Biochemist: What surface does this minibinder cover? The target is a bacterial cupin domain-containing protein.

Target sequence: MSQKLFSKSLMIAAAVLANAASAQHCDHGGHDMVTQINGHVPPGKVASLVDVTVMLDTILPDGNRMLVTKGTRRAGTRVGIHIHEYGGHTCVMSGSITDFVEGHDPGLFPADSCYYMPANTPMTAANLGTQDAVLIDTFVLPPDAEPITIIETCATE

Starting binder sequence: DDLDRYKDLLFVAYFVFSQSSDYFDGDEERDKFYDAFMRLIKALENGDDDDEKLKKAFDRFIYYFGKFLLLLPENPWY

The two are predicted to dock like this:
């Protein structure tokens, strides 16, 4: 068997893996798996928010859905790299967040400040401080849309 | 409870006003949002006992809050 026949077998396996990755985990926004922002792995251990509460989930007069959630980002953790297809907005009620957005410098947001989560842009939010951060996220979405699509681990979910 | 939820939403709205002033001063949708916010604040401070009036003020506030938040995506102020 020549290297070309081995390469054909590898290409078939690569095609299956590419299809499996596309079919398994990345069903929103069309993004490939992403492990870096601006060429660097973001700091912080990947973990979900804790103590999540839906503060508001309603249909506005124009037919859009407004979703407001409160949650806690533990110190030393970050969300997986993700996109917000329709954007979003986060306010830091206590603690602090460092925001990493593709194409932008990192931003530090202390308590009593807010940041915009731009649409369809790879990003993550990390709590690099020593205390937990309480966050309020606000989304205005089409009524059947998801607020977030995780893309960092979409191939392994 | 519900009172704590109102407080948190009002703080978020206040922070949005504070951070948006440099880019959106005089913007019509921001002015409508501010007006709706201040009307809700007055209804809460005056102890408005008409649940329908308070709900109407809240719904109007949420609508204009959502409309203004949709304008923010165009500004890369990070």
């Amino acid at each position: 068997m020549s290297q070309k026949l081995f390469s054909k077998s590898l290409m078939i396996a690569a095609a299956v893996l590419a299809n499996a990755a596309s079919a398994q985990h990345c069903d929103h926004g069309g993004h490939d798996m992403v492990t870096q922002i601006n060429g660097h792995v973001p700091p912080g251990k990947v973990a979900s928010l804790v103590d999540v509460t839906v503060m508001l989930d309603t249909i506005l007069p124009d037919g859009n859905r407004m979703l407001v959630t409160k949650g806690t980002r533990r110190a030393g953790t970050r969300v997986g790299i993700h996109i917000h297809e329709y954007g979003g907005h986060t306010c830091v009620m206590s603690g602090s967040i460092t925001d990493f957005v593709e194409g932008h410098d990192p931003g530090l947001f202390p308590a009593d400040s807010c940041y915009y989560m731009p649409a369809n842009t790879p990003m993550t939010a990390a709590n690099l401080g020593t205390q937990d951060a309480v966050l309020i996220d606000t989304f205005v979405l089409p009524p059947d849309a998801e607020p977030i699509t995780i893309i960092e681990t979409c191939a392994t979910e | 409870d519900d009172l704590d939820r109102y407080k948190d939403l009002l703080f978020v709205a206040y922070f949005v006003f504070s951070q948006s002033s440099d880019y959106f001063d005089g913007d019509e949708e921001r002015d409508k949002f501010y007006d709706a916010f201040m009307r809700l604040i007055k209804a809460l401070e005056n102890g408005d006992d008409d649940d329908e009036k308070l709900k109407k003020a809240f719904d109007r506030f949420i609508y204009y809050f959502g409309k203004f938040l949709l304008l923010l995506p165009e500004n890369p102020w990070y």

Structural biologist: It covers a largely nonpolar face of beta strands, including the target's M55, L56, M66, C91, M93, C114 and I136, with loops at the edges. The binder lays its first and third helices and its tail across that face. The structures and every effect on binding we discuss are a prediction model's estimates, presumably sensible but never measured.

Biochemist: What happens to the starting binder with D8I in the first helix and W77K in the tail?

Structural biologist: That mutant is much less likely to bind, by the model, and cannot be placed reliably. The binder's D8 originally touches the target's M55 and I136 and forms a salt bridge with its K70, while the binder's W77 rests against the target's Y116. Both an ion pair and an aromatic contact are altered, so this mutant alone cannot tell us which matters. Neither replacement is kept.

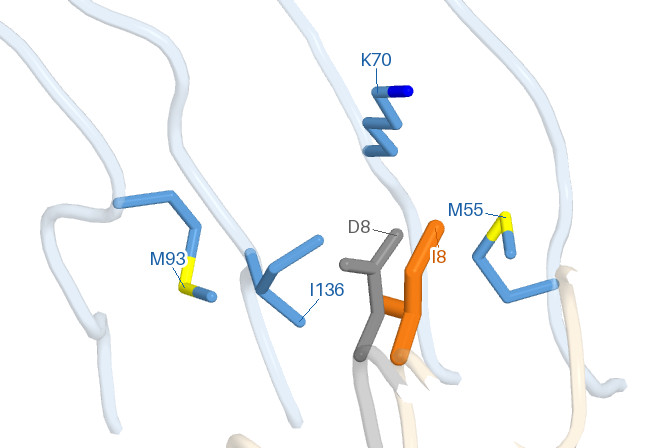
D8I beside the target's M55, K70, M93 and I136, with the old side chain gray, the new one orange and target residues blue. These views use one predicted model apiece and draw its polar contacts as dashes; the discussion ignores those that don't recur across predictions.

Biochemist: And Y23K, in the first helix?

Structural biologist: The model rates it far less likely to bind than the start. The binder's Y23 has no consistent contact with the target, yet with lysine there the complex has no dependable arrangement. The contacts do not explain this, though the ring may support the binder's own fold.

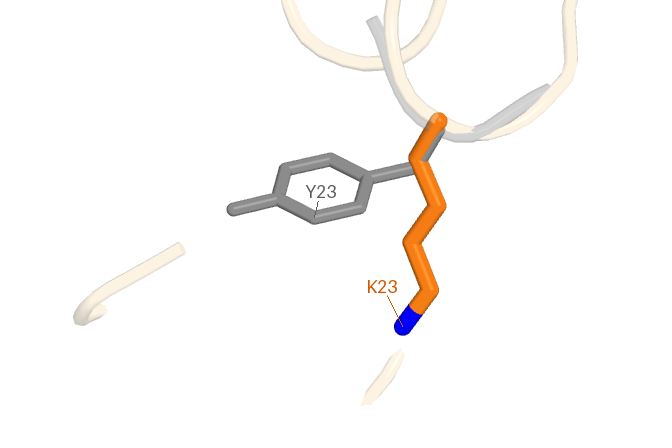
Y23K laid onto the earlier design's pose, with no target residue near enough to draw.

Biochemist: What about D8I by itself?

Structural biologist: This one is more likely to bind, by the model, and becomes the best design so far. Isoleucine gives up the salt bridge to the target's K70 but keeps its M55 and I136 and reaches its M93, while a few contacts elsewhere shift. I infer that a hydrocarbon side chain suits this greasy patch better than a carboxylate, which is costly to strip of water. It also points to W77K as the trouble in the earlier pair.

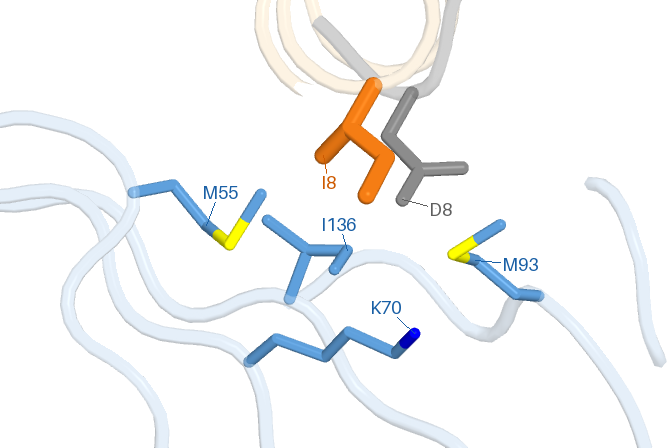
D8I with the target's M55, K70, M93 and I136.

Biochemist: With I8 carried forward, what does L69Q do in the third helix?

Structural biologist: Predicted binding becomes much less likely, and the model settles on no trustworthy complex. The binder's L69 lies against the target's H89 and V140. Glutamine is of similar size, but its amide needs hydrogen bonds that this spot probably cannot supply. Leucine stays.

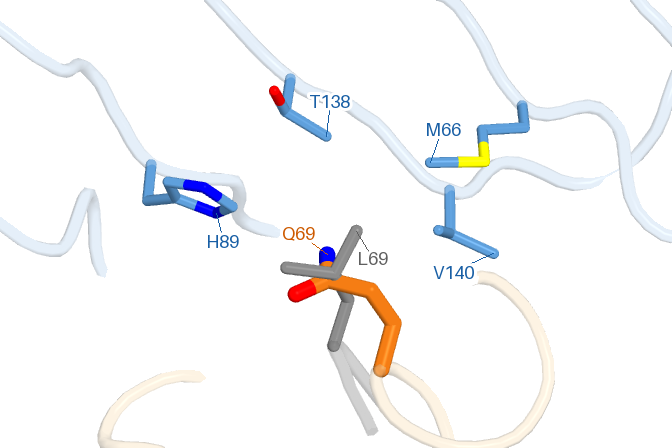
L69Q among the target's M66, H89, T138 and V140.

Biochemist: How does F58V fare, in the same helix?

Structural biologist: It is less likely to bind than the best design so far, according to the model. The binder's F58 only grazes the target's L56, and valine has no steady contact at all. The binder's Q19 and Y63 also lose some contacts. The large ring may help position the helices, so it stays.

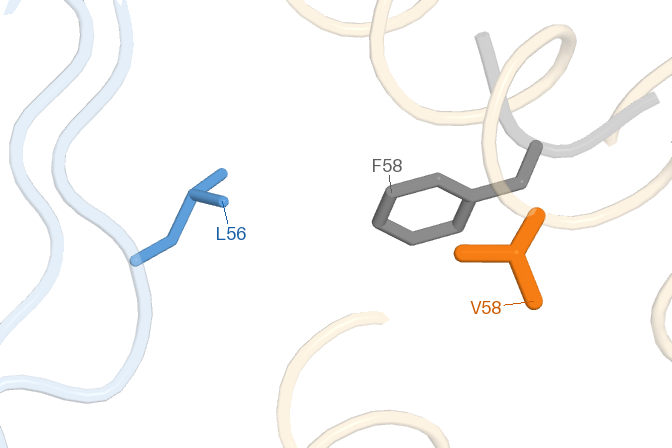
F58V near the target's L56.

Biochemist: Back in the first helix, what about V16W?

Structural biologist: By the model, the chance of binding falls sharply. The binder's V16 sits against the target's H89 and C114, and tryptophan extends to its C91, Y115 and Y116 as well. But the binder's Q19 loses its hold on the target's S113 and C114, including a backbone hydrogen bond. The bulky ring seems to crowd out its neighbor, so touching more of the target is no benefit here. Valine remains.

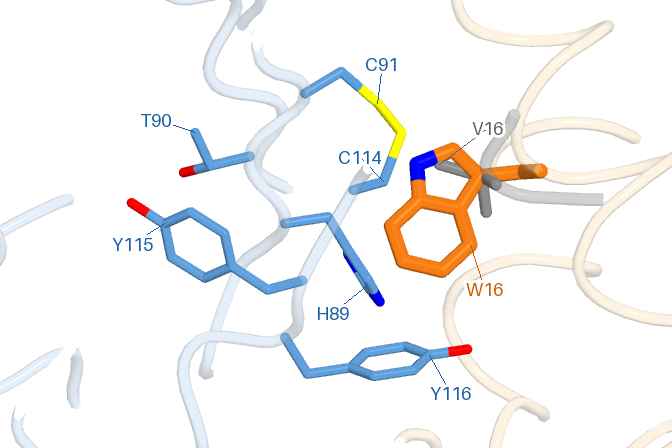
V16W with the target's H89, T90, C91, C114, Y115 and Y116.

Biochemist: And replacing that glutamine, with Q19T?

Structural biologist: The mutant is far less likely to bind in the prediction, and its placement is uncertain. The binder's Q19 lies along the target's S113 and C114 and hydrogen bonds to the C114 backbone. Threonine is polar too, but probably too short to reach, and its branched side chain is less comfortable in a helix. We keep glutamine.

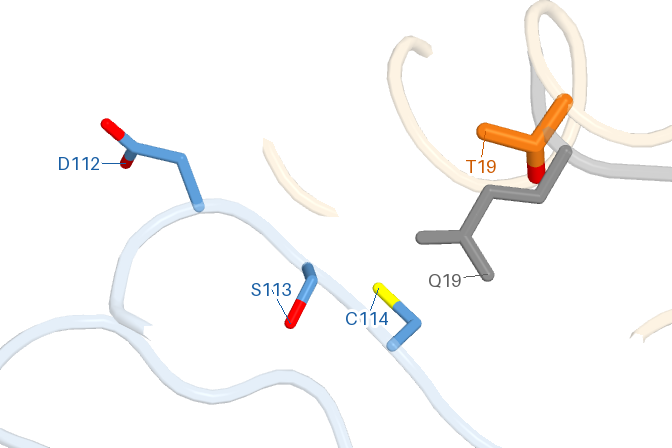
Q19T beside the target's D112, S113 and C114.

Biochemist: What does F15H do, one turn earlier?

Structural biologist: It makes the binder more likely to bind, by the model. The binder's F15 simply leans on the target's D112, whereas histidine keeps that contact and adds a hydrogen bond to the D112 backbone. A flat ring with polar nitrogens plausibly suits this polar spot better than a purely hydrocarbon one. The best design so far now carries I8 and H15.

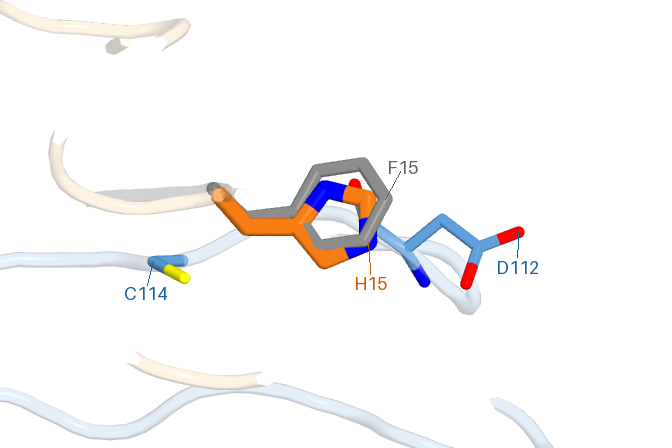
F15H with the target's D112 and C114.

Biochemist: How about F65M, in the third helix?

Structural biologist: The model finds it about as likely to bind as the best design so far. Either side chain rests against the target's M66, and new contacts from the binder's F11, I62 and Y78 bring no clear advantage. Nonpolar bulk appears sufficient, with or without a ring. F65 is retained.

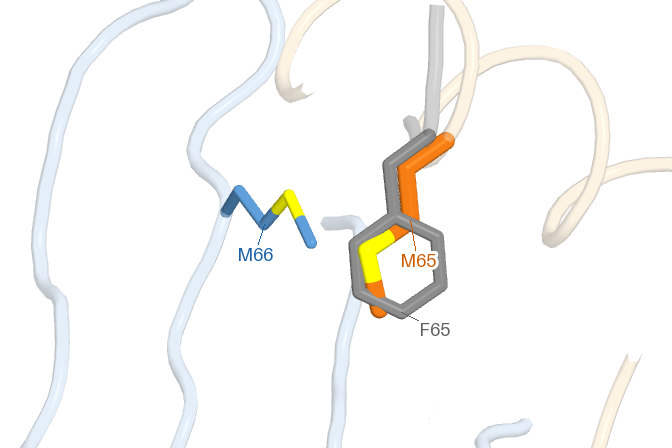
F65M next to the target's M66.

Biochemist: What if F11M in the first helix is combined with G66D in the third?

Structural biologist: Together they leave it much less likely to bind, by the model, with no reliable docking. The binder's F11 covers the target's V92 and M93, and the binder's G66 just brushes the target's L60, M66 and V140. Aspartate would put a charge in tight, nonpolar surroundings, but the pair does not separate the two effects. Both are dropped.

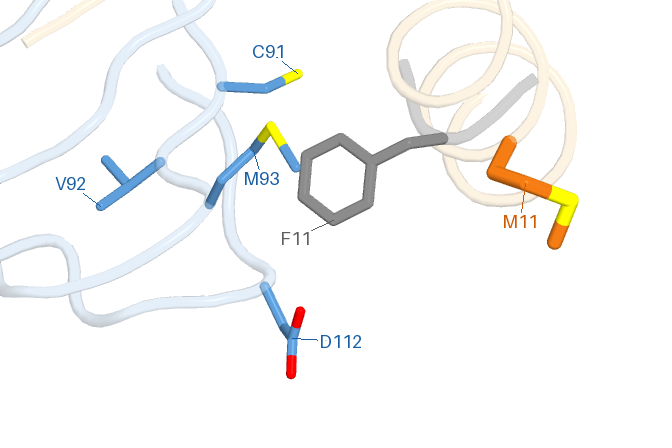
F11M laid onto the earlier design's pose, with the target's C91, V92, M93 and D112.

Biochemist: And F11M alone?

Structural biologist: That too is far less likely to bind, the model says, although it does get placed. Methionine keeps the target's M93 but loses its V92, and the binder's I8 and F58 lose contacts as well. A broad, rigid ring seems to fill this site as a flexible chain cannot. F11 stays, and the separate cost of G66D remains unknown.

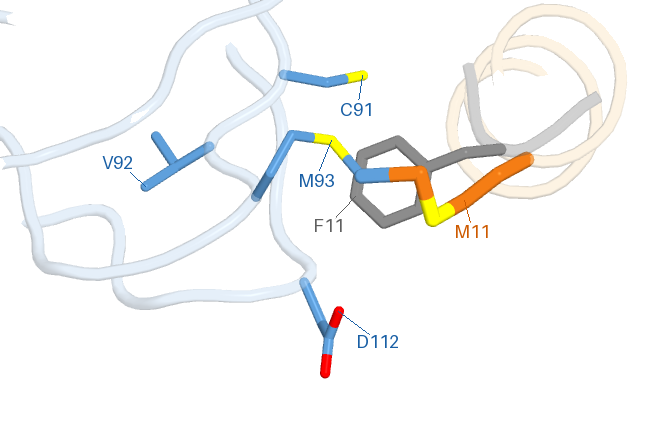
F11M with the target's C91, V92, M93 and D112.

Biochemist: What comes of Y63D with P73R, both in the third helix?

Structural biologist: By the model, this mutant is more likely to bind, and it becomes the best design so far. The binder's residue 63 touches the target's P61 either way. The binder's P73 only skims the target's Y116, but arginine lies against its Y86 and hydrogen bonds to the backbones of its Y86 and V140. The binder's F11 and H15 gain contacts too. Arginine's reach and hydrogen bond donors offer a plausible explanation, though the pair alone cannot assign credit.

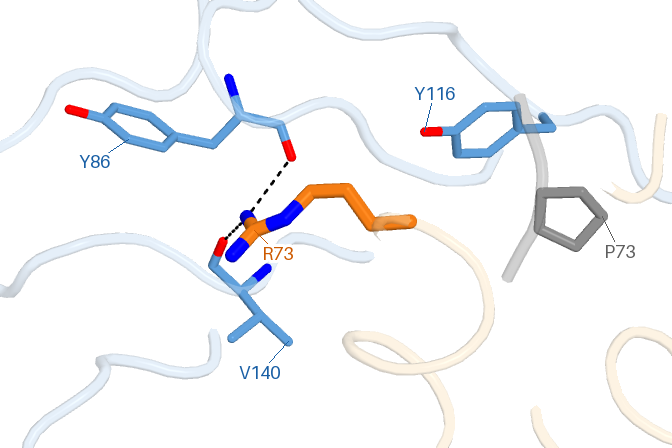
P73R with the target's Y86, Y116 and V140, the old binder laid onto the new pose.

Biochemist: Then what about D63Y, restoring tyrosine while keeping R73?

Structural biologist: The predicted likelihood of binding is essentially unchanged. Tyrosine meets the target's P61 just as aspartate does, while the binder's Y78 loses contact with the target's P118. Since either residue serves at 63, the previous gain appears to belong to P73R. The best design so far keeps D63.

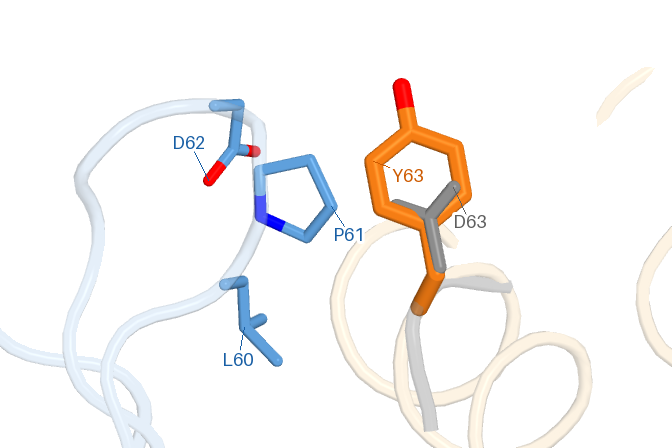
D63Y near the target's L60, P61 and D62.

Biochemist: How does H15V turn out in the first helix?

Structural biologist: Binding is less likely with valine, by the model. It still touches the target's D112 and C114 and adds its S113, but the hydrogen bond to the D112 backbone disappears, and the binder's F11 loses the target's C91. Histidine outdoes both phenylalanine and valine, which suggests that its hydrogen bond is what counts. H15 stays.

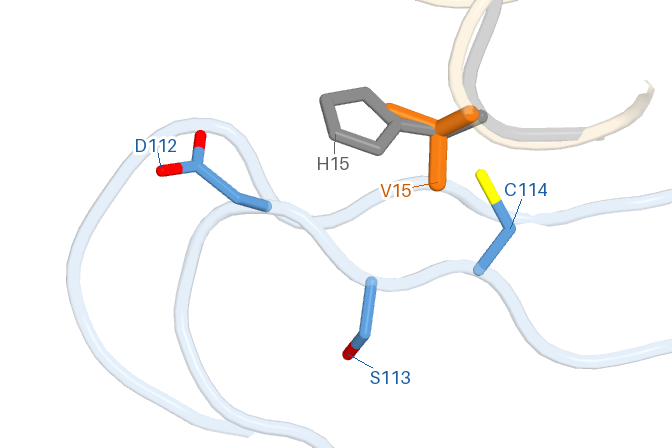
H15V beside the target's D112, S113 and C114.

Biochemist: And V12A, in the same helix?

Structural biologist: The model makes it neither more nor less likely to bind. The binder's V12 nestles against the target's C91 and I136, while alanine makes only light contact with those and with the target's C114 and T138. The surrounding side chains may carry enough of the interface to tolerate the smaller residue. V12 is kept.

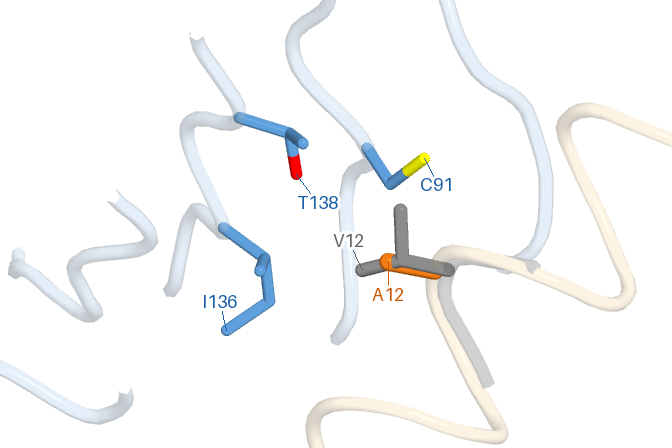
V12A with the target's C91, I136 and T138.

Biochemist: What about V12A together with L72I in the third helix?

Structural biologist: This pair is roughly as likely to bind as the best design so far, in the model's view. Alanine again makes only glancing contacts. The binder's L72 touches the target's H89, and isoleucine keeps that and adds its Y116. Exchanging these similar nonpolar side chains seems to matter little, and neither replacement is carried forward.

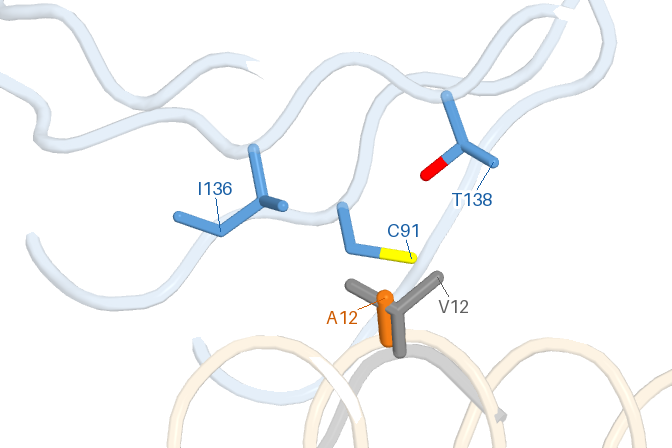
V12A, from the mutant that also carries L72I, with the target's C91, I136 and T138.

Biochemist: Which design is best overall?

Structural biologist: The one carrying D8I, F15H, Y63D and P73R. By the model it is far more likely to bind than the start, and its interface is predicted with confidence.

Final binder sequence: DDLDRYKILLFVAYHVFSQSSDYFDGDEERDKFYDAFMRLIKALENGDDDDEKLKKAFDRFIDYFGKFLLLLRENPWY

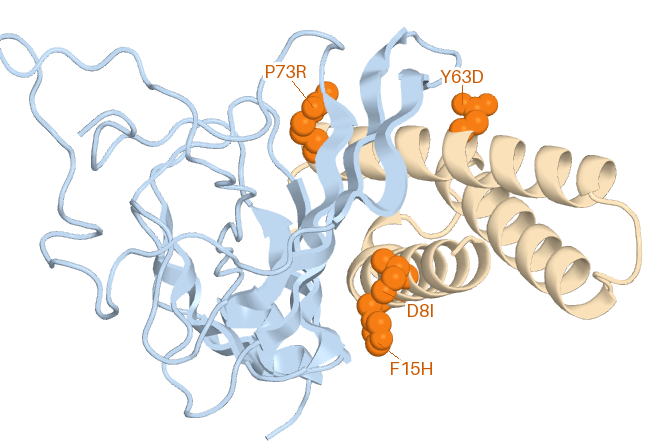
The whole final complex, with the target pale blue, the binder pale orange and the side chains that differ from the start as orange spheres.

Biochemist: So what does this target want from a binder?

Structural biologist: The predictions favor nonpolar side chains over the strands: the binder's I8 against the target's M55, M93 and I136, an aromatic F11 over its V92 and M93, a compact V16 by its H89 and C114, and L69 on its V140. Around these, they favor side chains that reach the target's backbone with hydrogen bonds: the binder's H15 to D112, Q19 to C114, and R73 to Y86 and V140. Binder positions 12, 63, 65 and 72 tolerate the alternatives tried.

They disfavor a carboxylate at binder position 8, methionine at 11, a purely nonpolar residue at 15, great bulk at 16, a short side chain at 19 and a polar one at 69. They also favor keeping the binder's aromatic Y23, F58 and probably W77, even where contact with the target is slight or absent.